Client: The target is a group II intron maturase-specific domain-containing protein from Bacillota, possibly just one domain of it. The site is mostly helical, with aromatic, aliphatic and charged side chains, and the binder is a 73-residue minibinder.

Target: MREIRKRNKLYSLEELADIMNPILRGWANYFIKFCASEARKILDFVNLTLVRFIRFKYKTVKRSKAKAFRYLVRMAKAQPNLFYHWQMGIRPTIG

Starting binder: PAAHIDIFLALITLVVDEVIRQGKARPPRPRLSRAEKERIMDEASRRVQKKLGMSDAAMRRVRAAQYRAQYGQ

Folding the sequences together gives this model.
């Protein structure tokens, strides 16, 4: 049985968040202040890049954007504060 | 603000790509070191600057504006 943290050959989503959160914190506040009408669309792009990371990380969802997106939705429900833009309410949702 | 959007989208994409690349090129590890995280950020920043044809001065101005927004200026 593979566990996400113990048997994965790629870095964890938590490690990616550690790198991305300083970036997200600075840029999200900028977009909210200066590009408010576009801010959600811009920050939602981050969720698409996370789907790509998920597809690369997990063989079972590599060929399906829909399955990878659903996995990311489950992660965001379980850890709604993992990424800064999720804390702001910009989470992947089924829709 | 349009230039800032392009910089952000490129930076996010390149950071994710570099983390993927790092994981493929080496044995699995539970955590990236601080130095490795800094190297990833430095490389992504250089690639953004090159991709968008920005001078060092232009890149510094963008970062200053982002910093001001982060601290409510």
């Amino acid at each position: 049985m593979r566990e996400i943290r113990k048997r994965n050959k790629l870095y964890s989503l938590e490690e990616l968040a550690d790198i991305m959160n300083p970036i997200l914190r600075g840029w999200a506040n900028y977009f909210i202040k200066f590009c408010a009408s576009e801010a959600r669309k811009i920050l939602d792009f981050v969720n698409l890049t996370l789907v790509r990371f998920i597809r690369f990380k997990y063989k079972t969802v590599k060929r399906s954007k829909a399955k990878a997106f659903r996995y990311l939705v489950r992660m965001a429900k379980a850890q709604p504060n993992l990424f800064y833009h999720w804390q702001m309410g910009i989470r992947p949702t089924i829709g | 603000p349009a230039a800032h959007i392009d910089i952000f989208l490129a930076l996010i994409t390149l950071v994710v790509d570099e983390v993927i690349r790092q994981g493929k090129a080496r044995p699995p590890r539970p955590r990236l070191s601080r130095a490795e995280k800094e190297r990833i950020m430095d490389e992504a920043s250089r690639r953004v600057q090159k991709k968008l044809g920005m001078s060092d001065a232009a890149m510094r101005r963008v970062r200053a504006a982002q910093y001001r927004a982060q601290y409510g200026q």

Consultant: All structures here are computed, and every change in binding reflects how a prediction model rates the interface, not a measurement. Each trial is compared with the parent, the best design so far.

Client: What does methionine in place of Ile7 do, in the binder's first helix?

Consultant: It is predicted to be neutral. Both side chains rest against target Trp27, and although binder Arg31 loses its backbone hydrogen bond to target Glu15, the design fares about the same. The parent stays.

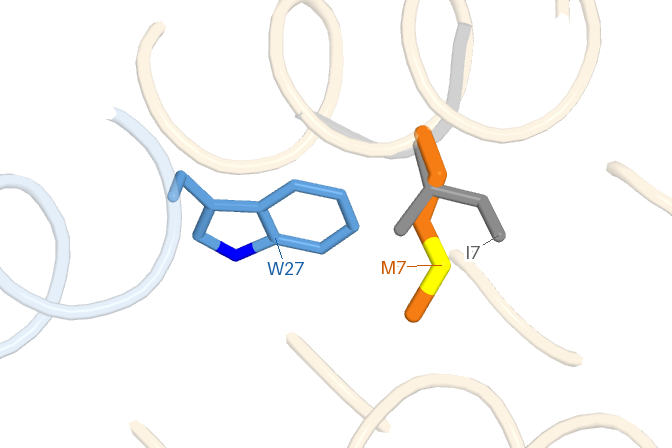
Methionine in place of Ile7 beside target Trp27, with the old side chain gray, the new one orange and the target blue. Here and below, any dashes link polar atoms that lie close in one sampled model; the text counts only contacts that most of the models share.

Client: And leucine in place of Ile7?

Consultant: Predicted binding is again about level, so Ile7 remains. Leucine also meets target Trp27, while binder Phe8 gains target Ile23 and the same Arg31 bond disappears. The indole ring seems to accept several hydrophobic shapes here.

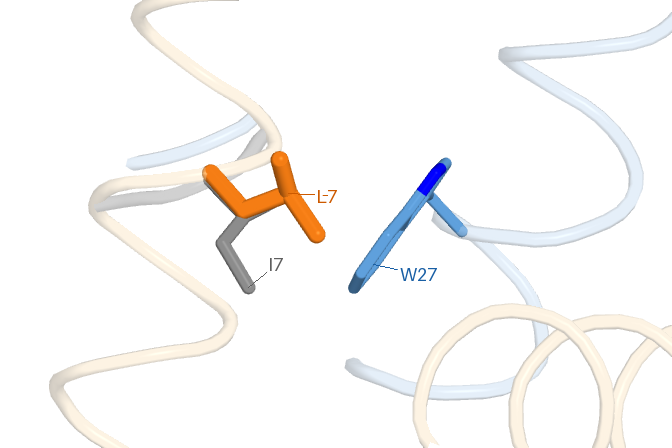
Leucine in place of Ile7, next to target Trp27.

Client: What about glutamate in place of Val15, further along that helix?

Consultant: That is predicted to weaken binding and is dropped. Valine only grazes target Ile19, Met20 and Ile23, and with glutamate the model cannot place the binder reliably. A carboxylate near those nonpolar residues would probably shed water without finding a partner.

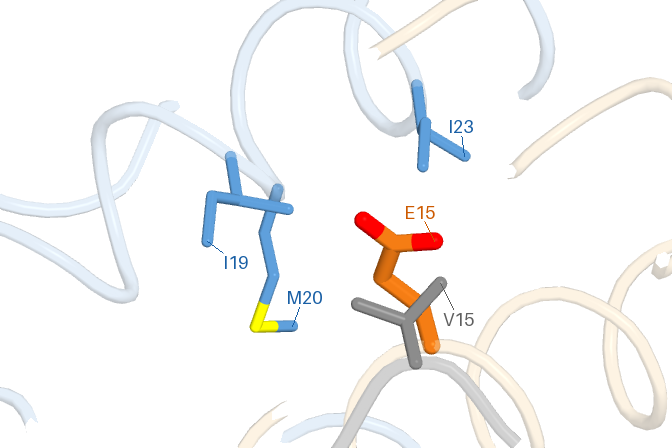
Glutamate in place of Val15, with target Ile19, Met20 and Ile23.

Client: How does glutamine in place of Pro1 fare, at the binder's tip?

Consultant: By the model, it is no more or less likely to bind, and Pro1 stays. Either residue touches target Cys35, so this contact apparently does not need the proline ring.

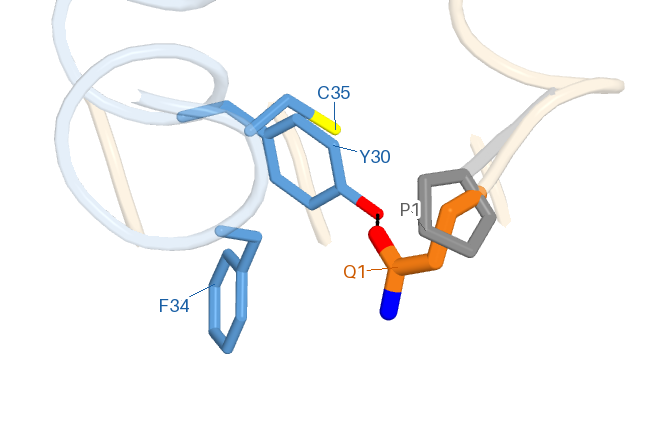
Glutamine in place of Pro1, near target Tyr30, Phe34 and Cys35.

Client: And glutamine in place of Ile20, in the first helix?

Consultant: The prediction is neutral, leaving the parent as it is. Glutamine keeps isoleucine's contacts with target Phe53 and Phe56 and adds a hydrogen bond to the Phe53 backbone. Elsewhere, binder Val15 gains target Ile23 and binder Arg31 loses its backbone bond. A polar side chain seems acceptable if it can still lie against both rings.

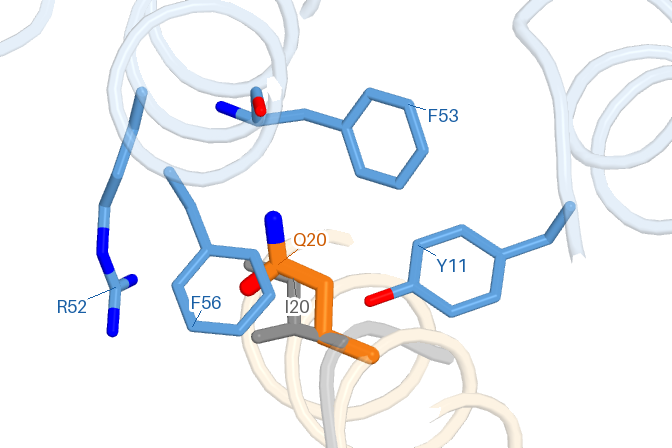
Glutamine in place of Ile20, with target Tyr11, Arg52, Phe53 and Phe56.

Client: What about glycine in place of Ile20?

Consultant: This variant is less likely to bind, by the model, and is set aside. With no side chain, the position hardly reaches target Phe53 and Phe56. Binder Val16 and Val19 pick up target Thr49 and Phe53 respectively, but binder Val19 and Leu32 both leave target Tyr11. Lost packing is a likely cause, and glycine may also loosen the helix.

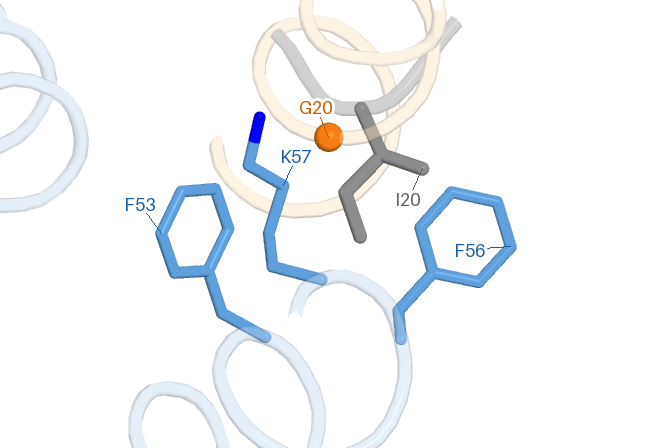
Glycine in place of Ile20, with target Phe53, Phe56 and Lys57.

Client: Suppose the first helix has tryptophan in place of Asp17, and the third has leucine in place of Gln70?

Consultant: Together they are predicted to be strongly deleterious, and neither is kept. In the parent, Asp17 forms a salt bridge with target Arg52, and Gln70 lies against target Arg25 and Gly26. The variant has no dependable modelled placement, so contacts cannot explain the result, and neither substitution can be singled out.

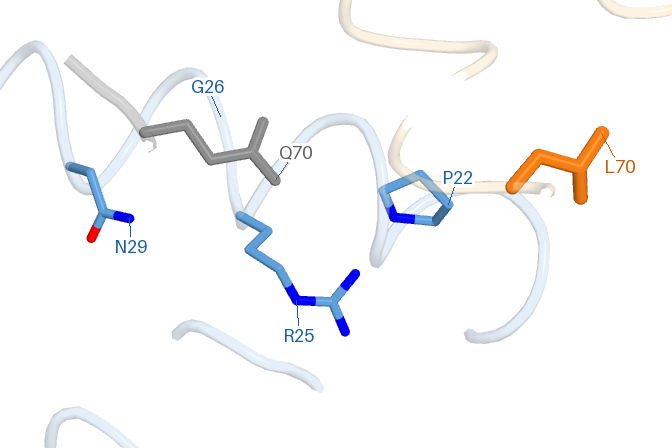
Leucine in place of Gln70, with the variant laid onto the parent's pose near target Pro22, Arg25, Gly26 and Asn29.

Client: What does lysine in place of Phe8 do, in the first helix?

Consultant: It is predicted to weaken binding greatly, so Phe8 stays. The phenyl ring sits in a pocket of target Leu24, Trp27, Phe31, Ile42, Leu43 and Val46, whereas the lysine variant finds no convincing position on the target. Presumably this oily pocket suffers both from losing the ring and from being offered a charge.

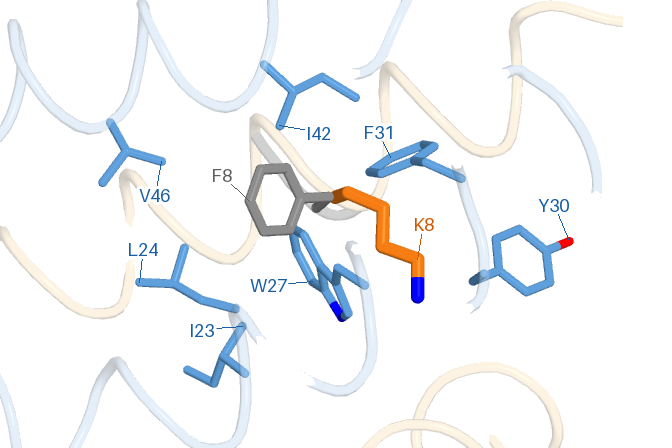
Lysine in place of Phe8, among target residues including Leu24, Trp27, Phe31, Ile42 and Val46.

Client: How about tyrosine in place of Asp17, with leucine in place of Arg31 in the loop after the first helix?

Consultant: The pair is predicted to be neutral and is not adopted. Tyrosine leans on target Arg52, replacing the salt bridge. Leucine makes no lasting contact, and both of the loop's backbone hydrogen bonds to target Glu15 go, while binder Val15 gains target Ile23. Those polar links look replaceable, though gains and losses could be cancelling.

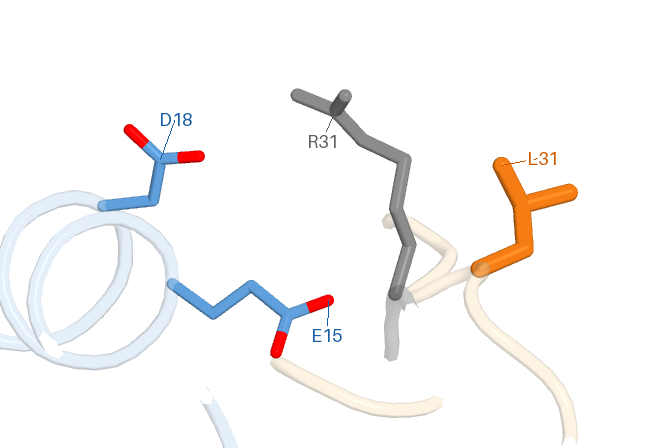
Leucine in place of Arg31, near target Glu15 and Asp18.

Client: And lysine in place of Leu9, in the first helix?

Consultant: That is predicted to strengthen binding, and the variant becomes the parent. Like leucine, lysine lies against target Phe45, plausibly using its carbon chain while its charge stays in water. Binder Val15 gains target Ile23, and binder Arg31 trades its backbone bond to target Glu15 for a salt bridge. Those shifts may contribute, since the unchanged local contact does not explain the gain.

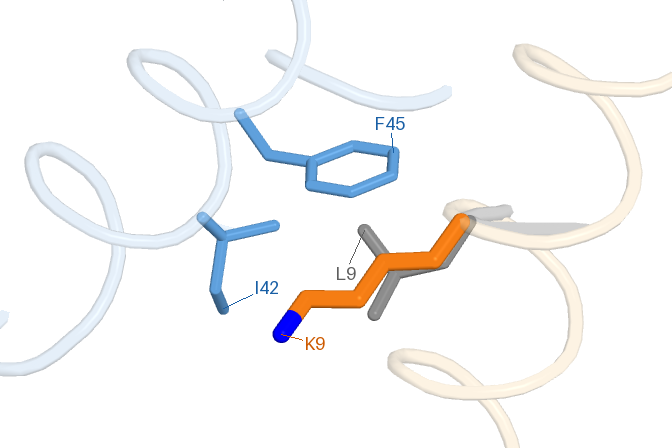
Lysine in place of Leu9, with target Ile42 and Phe45.

Client: In the third helix, what about leucine in place of Gln66 and serine in place of Gln70?

Consultant: The model makes this design more likely to bind, and both substitutions carry forward. Binder position 66 moves from target Gly26 and Trp27 to Trp27 and Tyr30, aromatic neighbors that should suit leucine. Position 70 gives up target Arg25 and Gly26 for a hydrogen bond to target Asn29. Either change, or both, could account for the gain, which comes despite binder Val16 leaving target Leu16 and binder Leu32 leaving target Ile19.

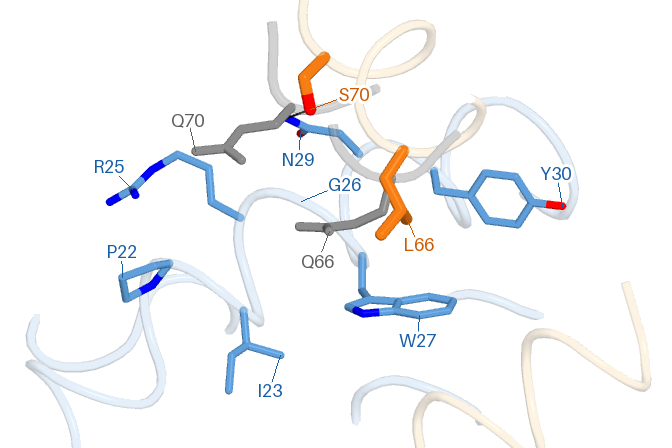
Leucine in place of Gln66 and serine in place of Gln70, with target residues including Arg25, Gly26, Trp27, Asn29 and Tyr30.

Client: What does arginine in place of Met41 do, in the second helix?

Consultant: It is predicted to be beneficial and joins the parent. Methionine touches target Ile23 alone, while arginine runs along target Ile19, Pro22 and Ile23 and hydrogen bonds to the Ile19 backbone. Its long stem and polar tip seem to suit a nonpolar patch with an accessible carbonyl. Binder Ile12, Val16 and Ile40 also gain target Val46, Thr49 and Ile19 respectively, though binder Arg31 loses its packing against target Glu15.

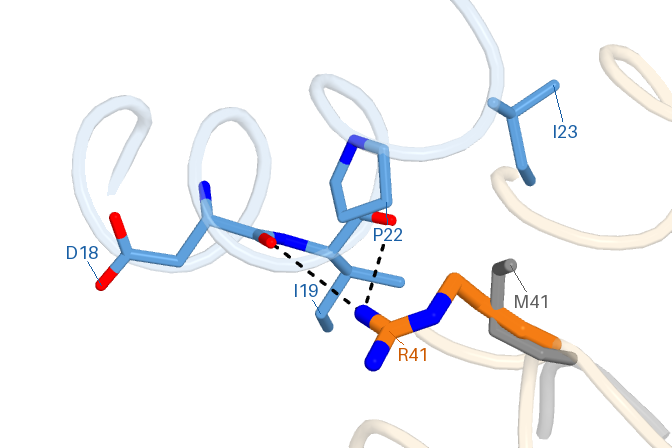
Arginine in place of Met41, with target Asp18, Ile19, Pro22 and Ile23.

Client: And isoleucine in place of Leu11, in the first helix?

Consultant: Predicted binding hardly moves, so Leu11 is retained. Both isomers contact target Ile23, suggesting that the position of the branch matters little.

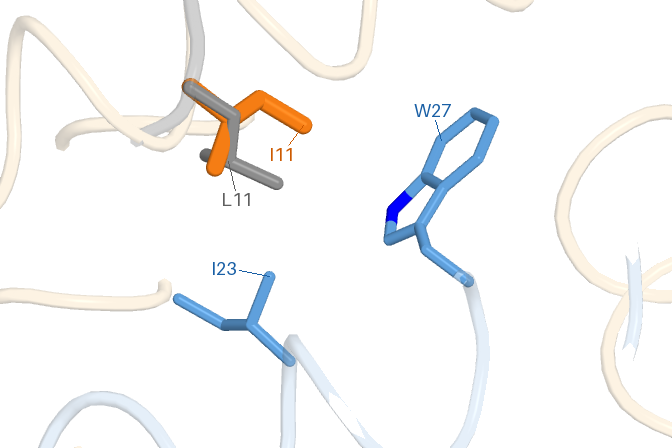
Isoleucine in place of Leu11, beside target Ile23 and Trp27.

Client: What about threonine in place of Ile20, plus phenylalanine in place of Gln73 at the binder's end?

Consultant: The combination is predicted to be deleterious and is discarded. Threonine keeps target Phe56 but loses Phe53. Gln73 only brushes target Lys33, and phenylalanine finds no stable partner, while binder Pro30 gains a backbone hydrogen bond to target Tyr11. Too short a reach at position 20 would fit the glycine and glutamine results, but this trial does not separate the two substitutions.

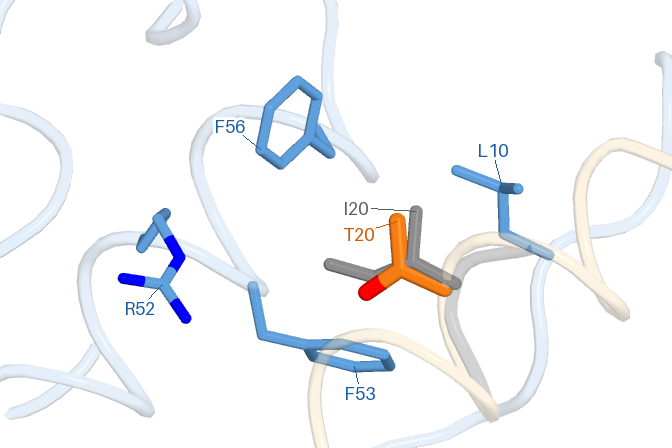
Threonine in place of Ile20, with target Leu10, Arg52, Phe53 and Phe56.

Client: How does isoleucine in place of His4 fare, early in the first helix?

Consultant: It is about as likely to bind as the parent, by the model, and His4 stays. Histidine touches target Trp27, Tyr30 and Phe31. Isoleucine keeps the first two, and binder Leu11 gains Trp27, so a ring appears optional here.

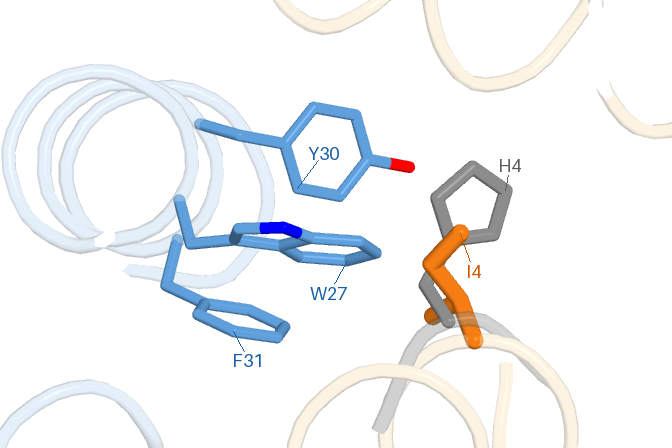
Isoleucine in place of His4, with target Trp27, Tyr30 and Phe31.

Client: And arginine in place of Phe8, with glutamine in place of Pro30 in the loop?

Consultant: A large weakening of binding is predicted, and the parent stands. Arginine loses all of phenylalanine's pocket contacts and hydrogen bonds to target Tyr30 instead. The helix seems to shift, as binder His4 and Ile7 leave target Trp27 and binder Ile12 arrives there. Position 30 merely trades a glancing contact with target Tyr11 for one with target Glu15. The lysine result at position 8 makes arginine the likelier cause, though it is not isolated here.

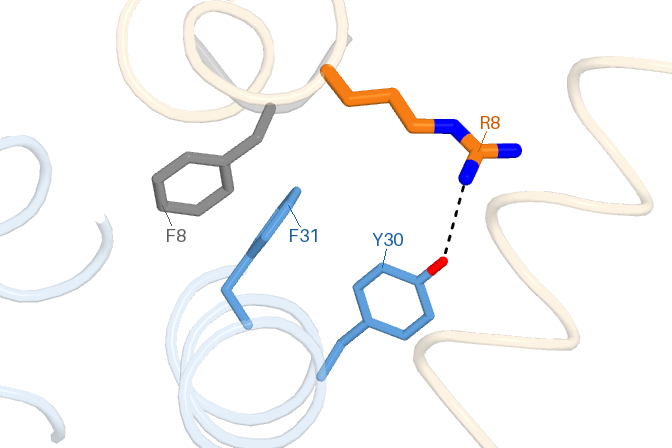
Arginine in place of Phe8, with the old binder laid onto the new pose near target Tyr30 and Phe31.

Client: What about tryptophan in place of Phe8?

Consultant: It is predicted to weaken binding, less severely than lysine, and is not kept. Tryptophan still meets target Leu24, Trp27, Phe31, Leu43 and Val46, but packing against target Ile42 gives way to a hydrogen bond with its backbone. The larger ring probably fits the pocket less comfortably.

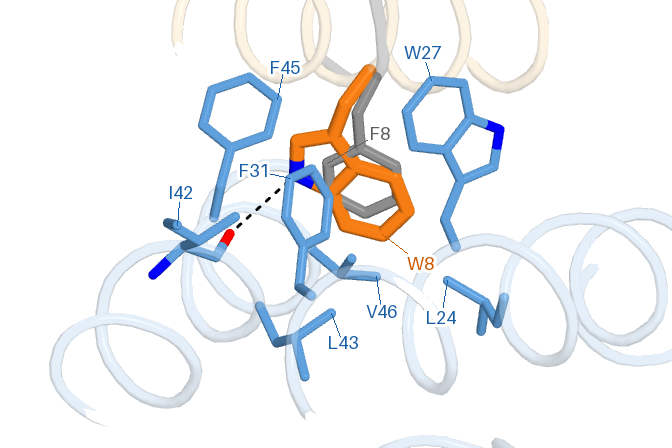
Tryptophan in place of Phe8, among target Leu24, Trp27, Phe31, Ile42, Leu43, Phe45 and Val46.

Client: Which design comes out best overall?

Consultant: The one with lysine in place of Leu9, arginine in place of Met41, leucine in place of Gln66 and serine in place of Gln70. By the model, it is far more likely to bind than the starting design, and its interface is predicted with confidence.

Its sequence is: PAAHIDIFKALITLVVDEVIRQGKARPPRPRLSRAEKERIRDEASRRVQKKLGMSDAAMRRVRAALYRASYGQ

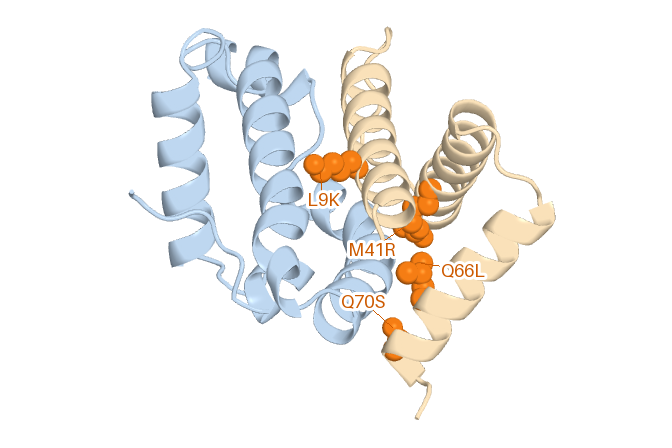
The whole final complex, with the target pale blue, the binder pale orange and the side chains that differ from the start as orange spheres.

Client: So what does this target want from a binder?

Consultant: The predictions favor a first helix with a largely hydrophobic face, built around phenylalanine at position 8 in the pocket by target Trp27 and Phe31. Binder Ile5, Ile12, Val16 and Val19 extend that face, and position 20 appears to need enough length to reach target Phe53 and Phe56, as isoleucine and glutamine do.

Around that core, they favor lysine at binder position 9 against target Phe45, and arginine at 41, which combines packing with a hydrogen bond to the target Ile19 backbone. Leucine at 66 and serine at 70 are favored as a pair, facing target Trp27, Tyr30 and Asn29. Binder positions 1, 4, 7 and 11 tolerate the alternatives tried.

The predictions argue against a positive charge or a larger ring at binder position 8, glutamate at 15 and glycine at 20. They also disfavor tryptophan at 17 combined with leucine at 70, and threonine at 20 combined with phenylalanine at 73. Charge seems welcome where a side chain can pack with its stem and keep its tip in water or hydrogen bonded, and best avoided in the target's hydrophobic pocket.